# Mutating a nanobody against a phage tail terminator

The target was the tail terminator from unclassified Caudoviricetes.

Target sequence: MSRAVVYDAILADGQLGMDDITFDAGNVKVNYDGDQRPNDRMFIVLRWEAPDIDLRGDDSTIRKGGHHLSVWVHMYQEFSTDFTRIDKVIDALDKLLVDIIDRPGSDGRTLVMVEPEGHSRDLRDVTYETFCRSASYKVLSRAT

Starting nanobody, numbered sequentially along the chain: EVQLVESGGGLVQAGGSLRLSCVASGITFGDNPVAWYRQPPGNERDWVATIAGLATGYADSVKGRFTVSRDNAKNTLYLQMNSLEPEDTATYYCWDQNHKIWGQGTLVTVSS

Modelled complex:
């Protein structure tokens, strides 16, 4: 299940990559678990967890499921060892995702709440041979 | 043979407005990410605005003055440019992000 509002907002932010990195459909993935790392020197993986039914209520915003989203920013280890690039993308994501509340998405859902839940430490993904960090959010949406 | 054709450029005085269009053929824009870039004289191509689905994004230099939009019935991307400044002088290009195709460009000249 994809949250189009979040995915589309990331693709619509042409400054997110800074310098000469452009984030597009080739390097922004949803729930990616492929054997090969996505192309280019940096990539983003959106990981949506199963809906949290604890937010049930009427047909309003409270009744529809809450999701936990983690956004993983990867940088090829041979491209750079400087986490500053990852940190800037993470900081930009925090600002971007708060700004899209109440905007309808192409999937027929509207984001109602985006609550940041923190960042991971500096990590290394040994399978993809990348440096990475994640930002976590609690996300609530409803039918538009 | 996908083509993107920009139009609407021209000469305008500072403070004026222009509306650029980009018509696609061979593909349907739909919800796909499409963008405007500009290349000022003697400079590299800079990102201006993107629409992806219903989401829009803008470079800081144009926020509040430019509006990107899309009319899927006409398969056309628009850029409404208001409060134009001499620094907005550039060739404006349409970019289809998924097919990695550029348009030919349309020249905008903003005089003082």
């Amino acid at each position: 299940m994809s949250r189009a509002v979040v995915y589309d907002a990331i693709l619509a932010d042409g400054q997110l990559g800074m310098d000469d990195i452009t984030f597009d459909a080739g390097n922004v993935k949803v729930n990616y678990d492929g054997d090969q790392r996505p192309n280019d020197r940096m990539f983003i993986v959106l990981r949506w967890e199963a809906p949290d039914i604890d937010l049930r209520g009427d047909d309003s915003t409270i009744r529809k499921g809450g999701h936990h989203l983690s956004v993983w920013v990867h940088m090829y280890q041979e491209f750079s060892t400087d986490f500053t690039r990852i940190d800037k993308v993470i900081d930009a994501l925090d600002k971007l995702l708060v700004d899209i509340i109440d905007r309808p998405g192409s999937d027929g859902r509207t984001l109602v709440m985006v609550e940041p839940e923190g960042h991971s430490r500096d990590l290394r993904d040994v399978t993809y041979e990348t440096f990475c960090r994640s930002a976590s959010y609690k996300v609530l949406s409803r039918a538009t | 043979e996908v083509q993107l054709v920009e139009s609407g450029g021209g000469l305008v005085q500072a403070g004026g407005s222009l509306r650029l269009s980009c018509v696609a053929s061979g593909i349907t824009f739909g919800d796909n990410p499409v963008a405007w870039y500009r290349q000022p004289p003697g400079n590299e191509r800079d990102w201006v605005a993107t629409i992806a689905g219903l989401a829009t994004g803008y470079a800081d230099s144009v926020k509040g003055r430019f509006t990107v939009s899309r009319d899927n019935a006409k398969n056309t991307l628009y850029l409404q440019m208001n409060s134009l400044e001499p620094e907005d002088t550039a060739t404006y290009y349409c970019w289809d992000q998924n097919h990695k195709i550029w348009g030919q460009g349309t020249l905008v000249t903003v005089s003082s």

All structures and binding outcomes here came from computed predictions, not measurements.

## Round 1: T56V

T56V was predicted to weaken binding. In the binder's CDR2 loop, Thr56 had only grazed target Ala12 and Arg103, and with valine the nanobody could not be placed reliably. Valine has a methyl where threonine has a hydroxyl, so losing polarity may have mattered. The starting design remained the running best.

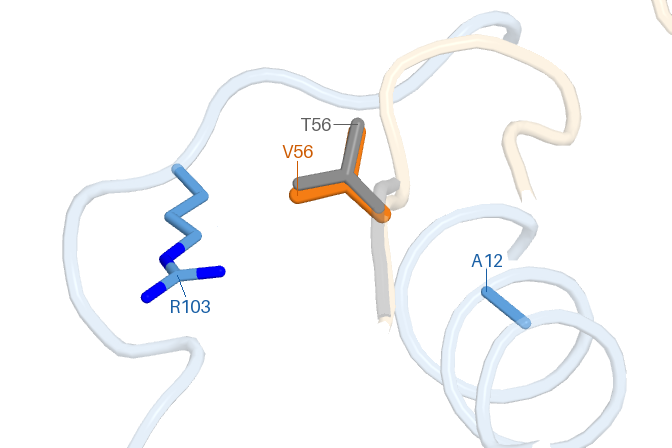
T56V overlaid on the earlier pose, with the old side chain gray, the new one orange, and target Ala12 and Arg103 blue. Throughout, dashed lines are the polar contacts of just the one model drawn; the text goes by what most predictions agree on, which may be fewer bonds.

## Round 2: G57R

G57R brought a large predicted loss and was dropped. Gly57 in CDR2 had lain lightly against Ala12, on a target helix, whereas the mutant had no dependable binding mode. Glycine allows a backbone to approach closely, and there was probably no room for a long, charged arginine.

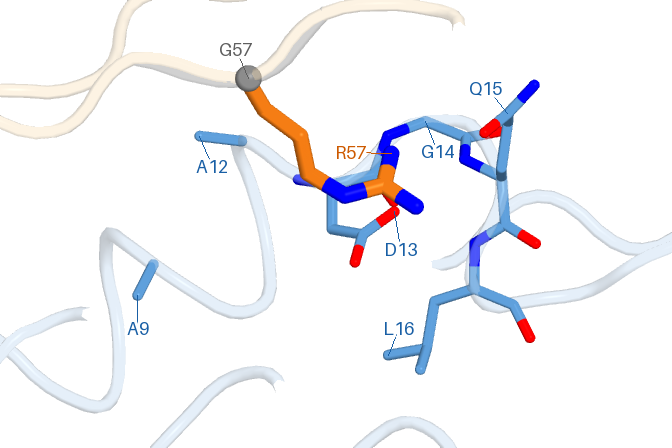
G57R overlaid near target Ala9, Ala12, Asp13 and Gln15.

## Round 3: A55L

A55L was predicted to be very harmful and was not kept. Ala55 in CDR2 had rested on Asp8 and Ala9 of the target helix. Leucine left the docking uncertain, perhaps because its forked end fitted poorly with the loop as it then stood.

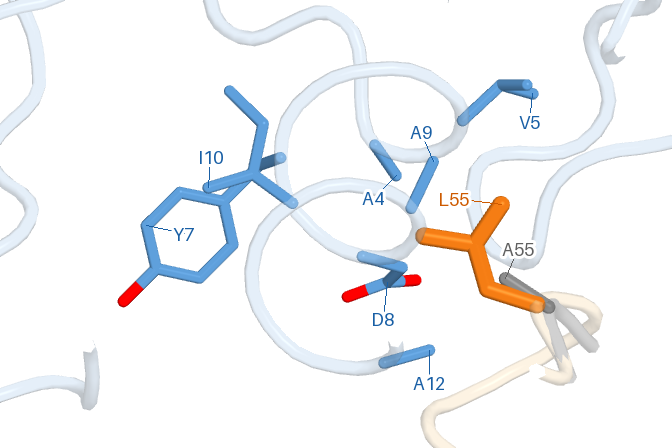
A55L overlaid near target Val5, Asp8 and Ala9.

## Round 4: L54Y/G57V

Together, L54Y/G57V were predicted to impair binding severely, and the running best stood. In CDR2, Leu54 had leaned on target Pro104 and Gly57 had skimmed target Ala12, but no convincing complex emerged after mutation. Crowding at position 57 would agree with round 2, although the bulkier tyrosine could also have contributed.

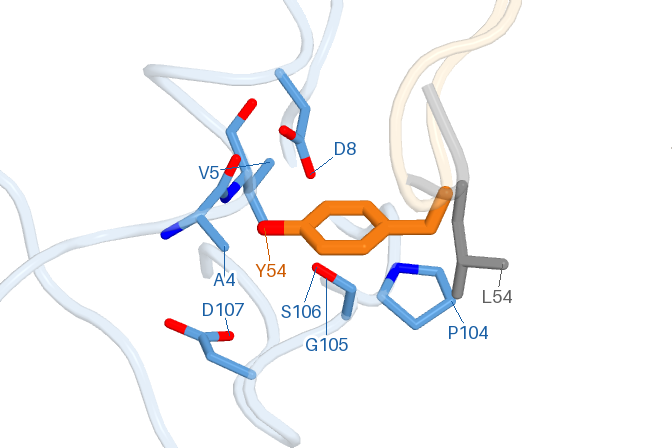
L54Y overlaid near target Pro104, Gly105 and Ser106.

## Round 5: T50I/G53D

A large predicted loss ruled out T50I/G53D. The CDR2 residues Thr50 and Gly53 had met target Ala12 and, faintly, Asp8, respectively; the mutant's placement was unreliable. Isoleucine added bulk against the helix, while aspartate may have been repelled by Asp8. The two effects could not be separated.

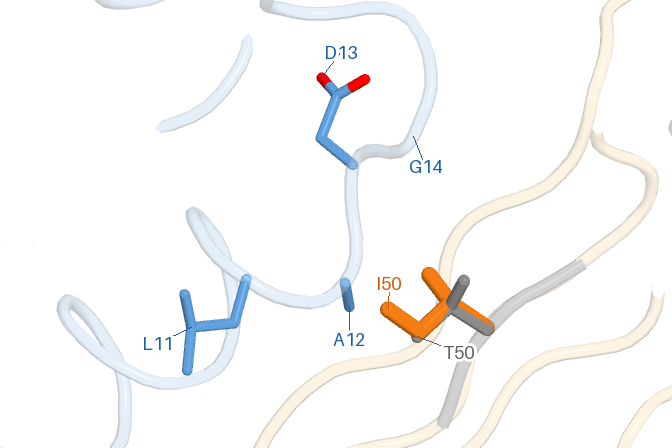
T50I overlaid near target Leu11, Ala12, Asp13 and Gly14.

## Round 6: G57S

G57S was predicted to weaken binding greatly and was discarded. Binder Gly57 had brushed target Ala12, and even serine left no trustworthy model of the complex. Such a cost for so small an addition suggested that the site needed either the absence of a side chain or glycine's unusual backbone freedom.

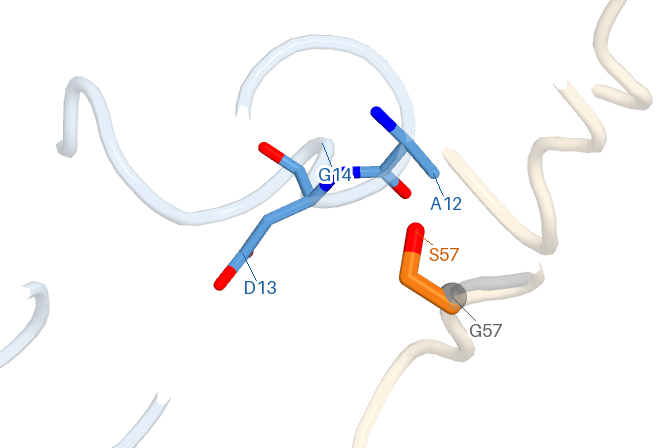
G57S overlaid near target Ala12, Asp13 and Gly14.

## Round 7: P33V/T50A

P33V/T50A was predicted to be strongly harmful and went no further. Pro33 in CDR1 had sat against target Leu11, and Thr50 in CDR2 against target Ala12. The new contacts could not be established. Valine may have loosened a loop that proline held rigid, or alanine may have left a gap beside the helix.

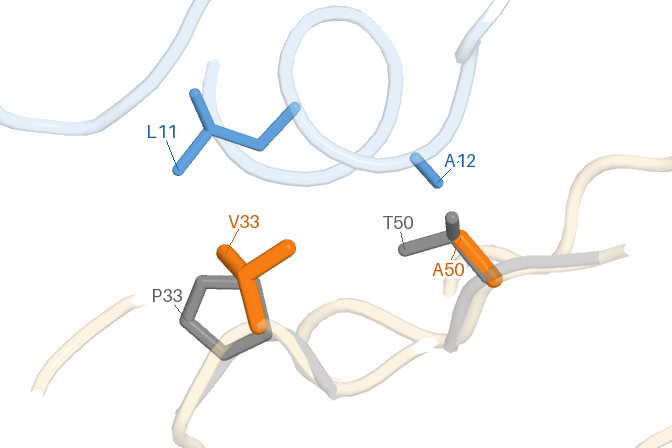
P33V/T50A overlaid near target Leu11 and Ala12.

## Round 8: A52K/L54I

For A52K/L54I the prediction was a steep loss, leaving the running best unchanged. Ala52 in CDR2 had nestled among target Asp8, Leu11 and Ala12, with binder Leu54 on target Pro104. The mutant did not dock convincingly. Lysine could in principle pair with Asp8, but was plausibly too long for this snug site; the isoleucine's share was unknown.

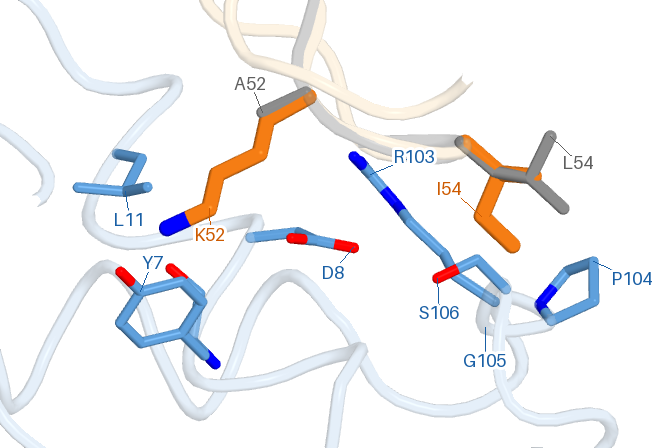
A52K/L54I overlaid near target Asp8, Leu11 and Pro104.

## Round 9: P33M/T50K

P33M/T50K was predicted to impair binding sharply and was set aside. Binder Pro33 and Thr50 had covered target Leu11 and Ala12, and their replacements gave no reliable arrangement. Both new side chains were long and flexible, which probably suited this close approach poorly, and burying lysine's charge would have added a cost.

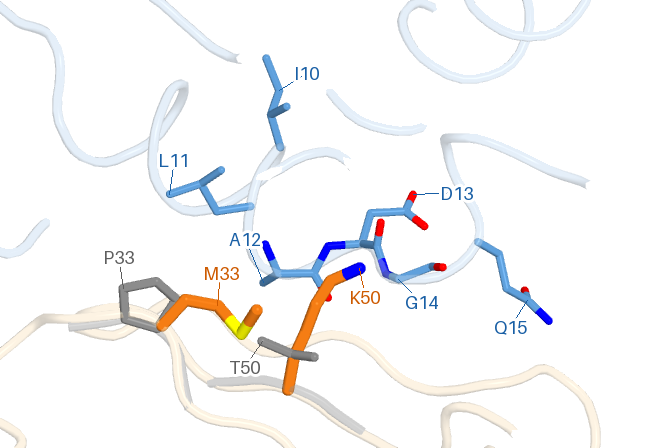
P33M/T50K overlaid near target Leu11, Ala12 and Asp13.

## Round 10: T56G/N98S

T56G/N98S was predicted to improve binding and became the running best. Binder Gly56 kept threonine's glancing contact with target Ala12 and Arg103. In CDR3, Ser98 lost the faint touch of Asn98 on target Ala25, and Gln97 lost its hydrogen bond to the backbone of target Phe23. These contacts did not explain the gain. Glycine may have relaxed CDR2, but neither mutation was tested alone.

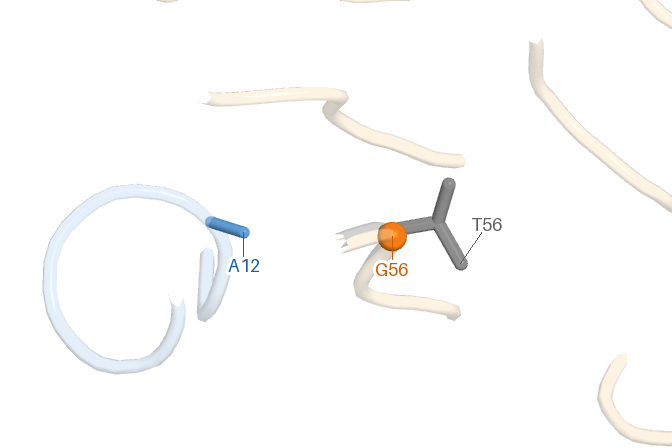
T56G beside target Ala12.

## Round 11: A59H/H99R

A59H/H99R gave a predicted gain, and both mutations were carried forward. At the end of CDR2, Ala59 had scarcely reached Gln15 in a target loop, whereas His59 lay against it. A polar ring offers glutamine more surface than a methyl does, which may have helped. Position 99 in CDR3 had no lasting target contact before or after, though an indirect contribution remained possible.

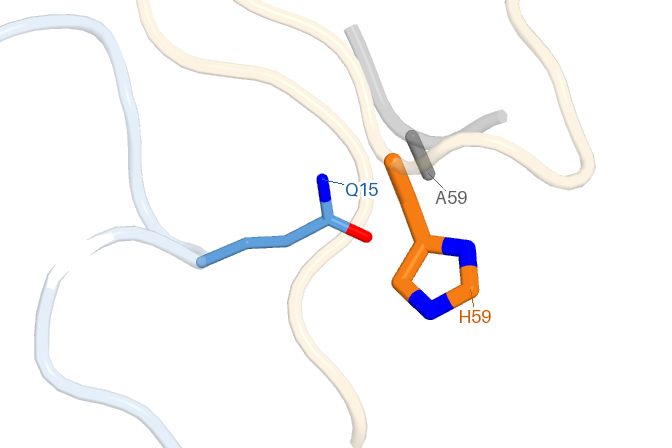
A59H beside target Gln15.

## Round 12: T50L/G56T

T50L/G56T was predicted to be highly harmful, so the round 11 design stayed. Binder Thr50 had pressed on target Ala12, with Gly56 just reaching the same residue, and the mutant's position was unresolved. Threonine at 56 had allowed docking in the starting design, so suspicion fell more on the larger leucine, without proof.

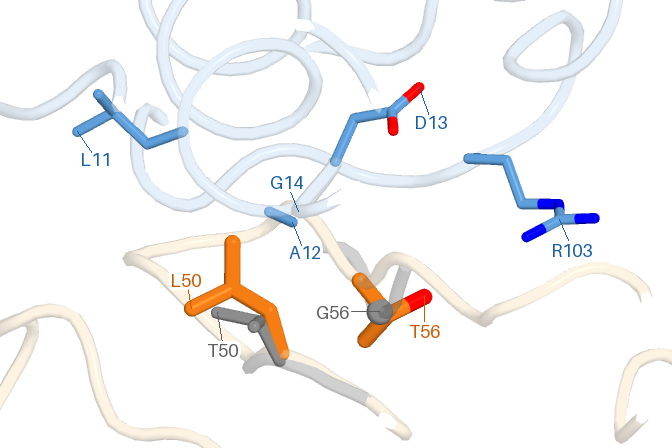
T50L/G56T overlaid near target Leu11, Ala12 and Arg103.

## Round 13: A55I

A55I was predicted to strengthen binding and entered the running best. Binder Ala55 had by then been resting only on target Asp8. Ile55 reached target Val5, Asp8, Ala9, Ile100 and Arg103, although binder Leu54 lost contact with target Gly105.

Isoleucine seemed to fill a largely nonpolar patch between two stretches of the target. Its isomer leucine had brought a large predicted loss in round 3, so hydrophobicity alone was no explanation. Branching nearer the backbone may have fitted better, or intervening mutations, such as the neighbouring T56G, may have made room.

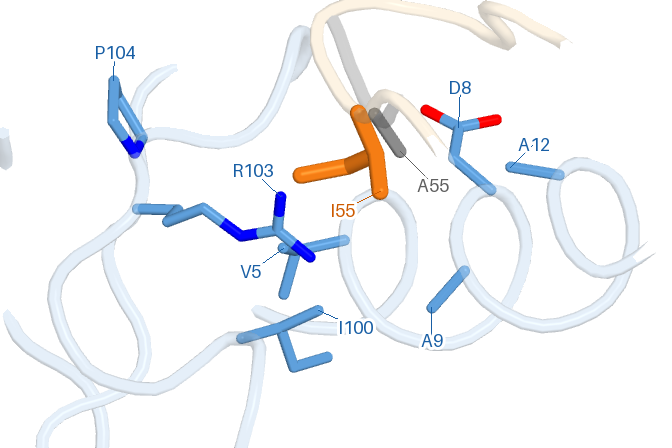
A55I among target Val5, Asp8, Ala9, Ile100 and Arg103.

## Round 14: T50V/G53E

A heavy predicted loss followed T50V/G53E, and neither mutation was retained. Binder Thr50 had sat on target Ala12, while Gly53 had skirted target Asp8 and Ser106. No credible complex remained. Valine preserved threonine's size but removed its hydroxyl, and glutamate put an acid near Asp8, as aspartate had in round 5. Either could have been responsible.

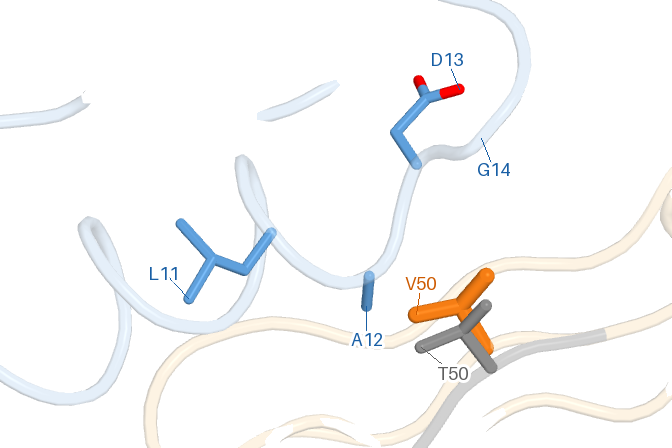
T50V overlaid near target Leu11, Ala12, Asp13 and Gly14.

## Round 15: G56P/G57L

G56P/G57L was predicted to weaken binding drastically and was rejected. In the running best, the backbone of binder Gly56 formed a hydrogen bond with target Arg103, and Gly57 grazed target Ala12. The mutant could not be positioned with confidence. Proline may have distorted that backbone, while leucine occupied a site where even serine had been poorly tolerated.

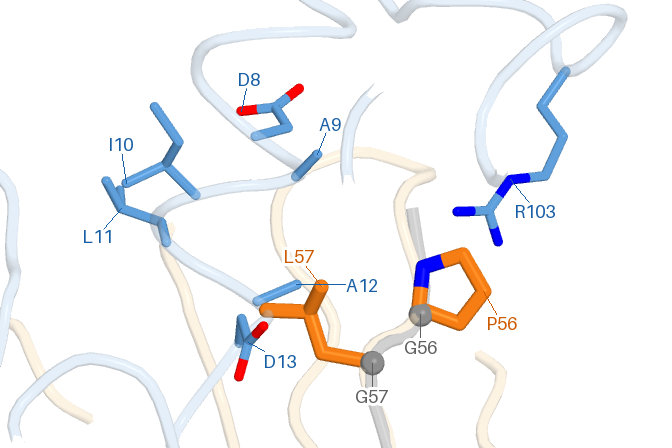
G56P/G57L overlaid near target Ala9, Ala12 and Arg103.

## Round 16: I55A/G56T

I55A/G56T, which restored two starting residues, was predicted to impair binding and was not adopted. Of the broad patch under binder Ile55, alanine kept only target Asp8. Thr56 merely brushed target Ala12 and Arg103, without glycine's backbone hydrogen bond. Binder Leu54 regained target Gly105, apparently too little to compensate.

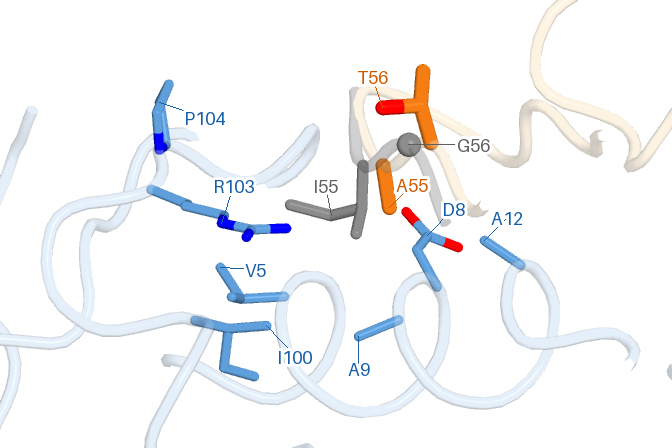
I55A/G56T among target Val5, Asp8, Ala12, Ile100 and Arg103.

## Round 17: G56Y

G56Y produced a large predicted loss, so glycine stayed. The backbone hydrogen bond to target Arg103 disappeared, and tyrosine found no stable partner. The nanobody shifted, pulling its Ala52 off target Leu11 and Ala12 and its Ile55 off target Val5. The ring probably could not fit in the earlier arrangement.

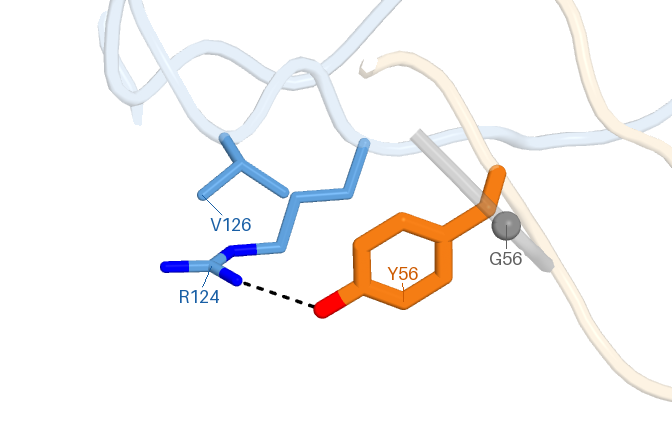
G56Y with the old binder overlaid on the new pose, showing target Arg124 and Val126.

## Round 18: G53Q

G53Q was predicted to be very harmful and was left out. Binder Gly53 had lightly touched target Asp8 and Ser106. Gln53 and its neighbour Leu54 both made backbone hydrogen bonds to Asp8, and Leu54 also met target Ala4 and Val5. However, binder Ala52 lost target Leu11 and Ala12, and framework Asp60 lost its backbone hydrogen bond to target Gln15. The new contacts apparently came at the expense of more valuable ones.

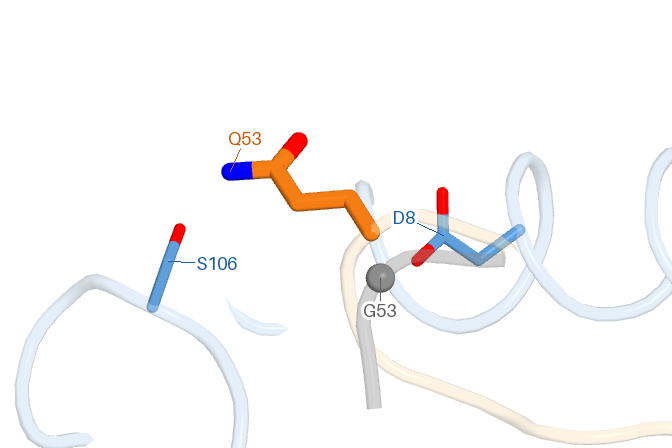
G53Q beside target Asp8 and Ser106.

## The final design: A55I/T56G/A59H/N98S/H99R

The best design overall came from round 13. It showed a large predicted gain over the start, with a confidently modelled interface.

Final sequence: EVQLVESGGGLVQAGGSLRLSCVASGITFGDNPVAWYRQPPGNERDWVATIAGLIGGYHDSVKGRFTVSRDNAKNTLYLQMNSLEPEDTATYYCWDQSRKIWGQGTLVTVSS

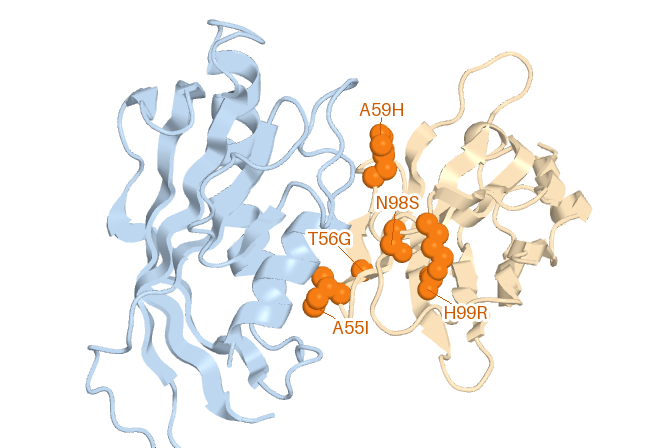
The whole final complex, with the target pale blue, the binder pale orange and side chains that differ from the start as orange spheres.

## What this target wanted from a binder

The predictions favored compact binder residues against the target helix bearing Asp8, Leu11 and Ala12: Pro33, Thr50 and Ala52, although these were only ever mutated in pairs. Beside them, the branched, nonpolar Ile55 bridged that helix to target Ile100 and Arg103. Glycine was preferred at binder positions 53, 56 and 57, with the Gly56 backbone bonding to Arg103.

Around this core, binder Trp47 covered target Asp13 through Gln15, the polar His59 and the Asp60 backbone engaged Gln15, and Leu54 met target Ser106. In CDR3, Gln97 again bonded to the backbone of target Phe23 and lay against target Asp24, which formed a salt bridge with binder Lys100.

The predictions disfavored the side chains tried in place of the three glycines, as well as pairs that put lysine at binder position 50 or 52, or an acid at 53. Leucine at 55 was also disfavored in the starting loop. Added bulk appeared useful only where it extended the interface while preserving the close fit against the helix.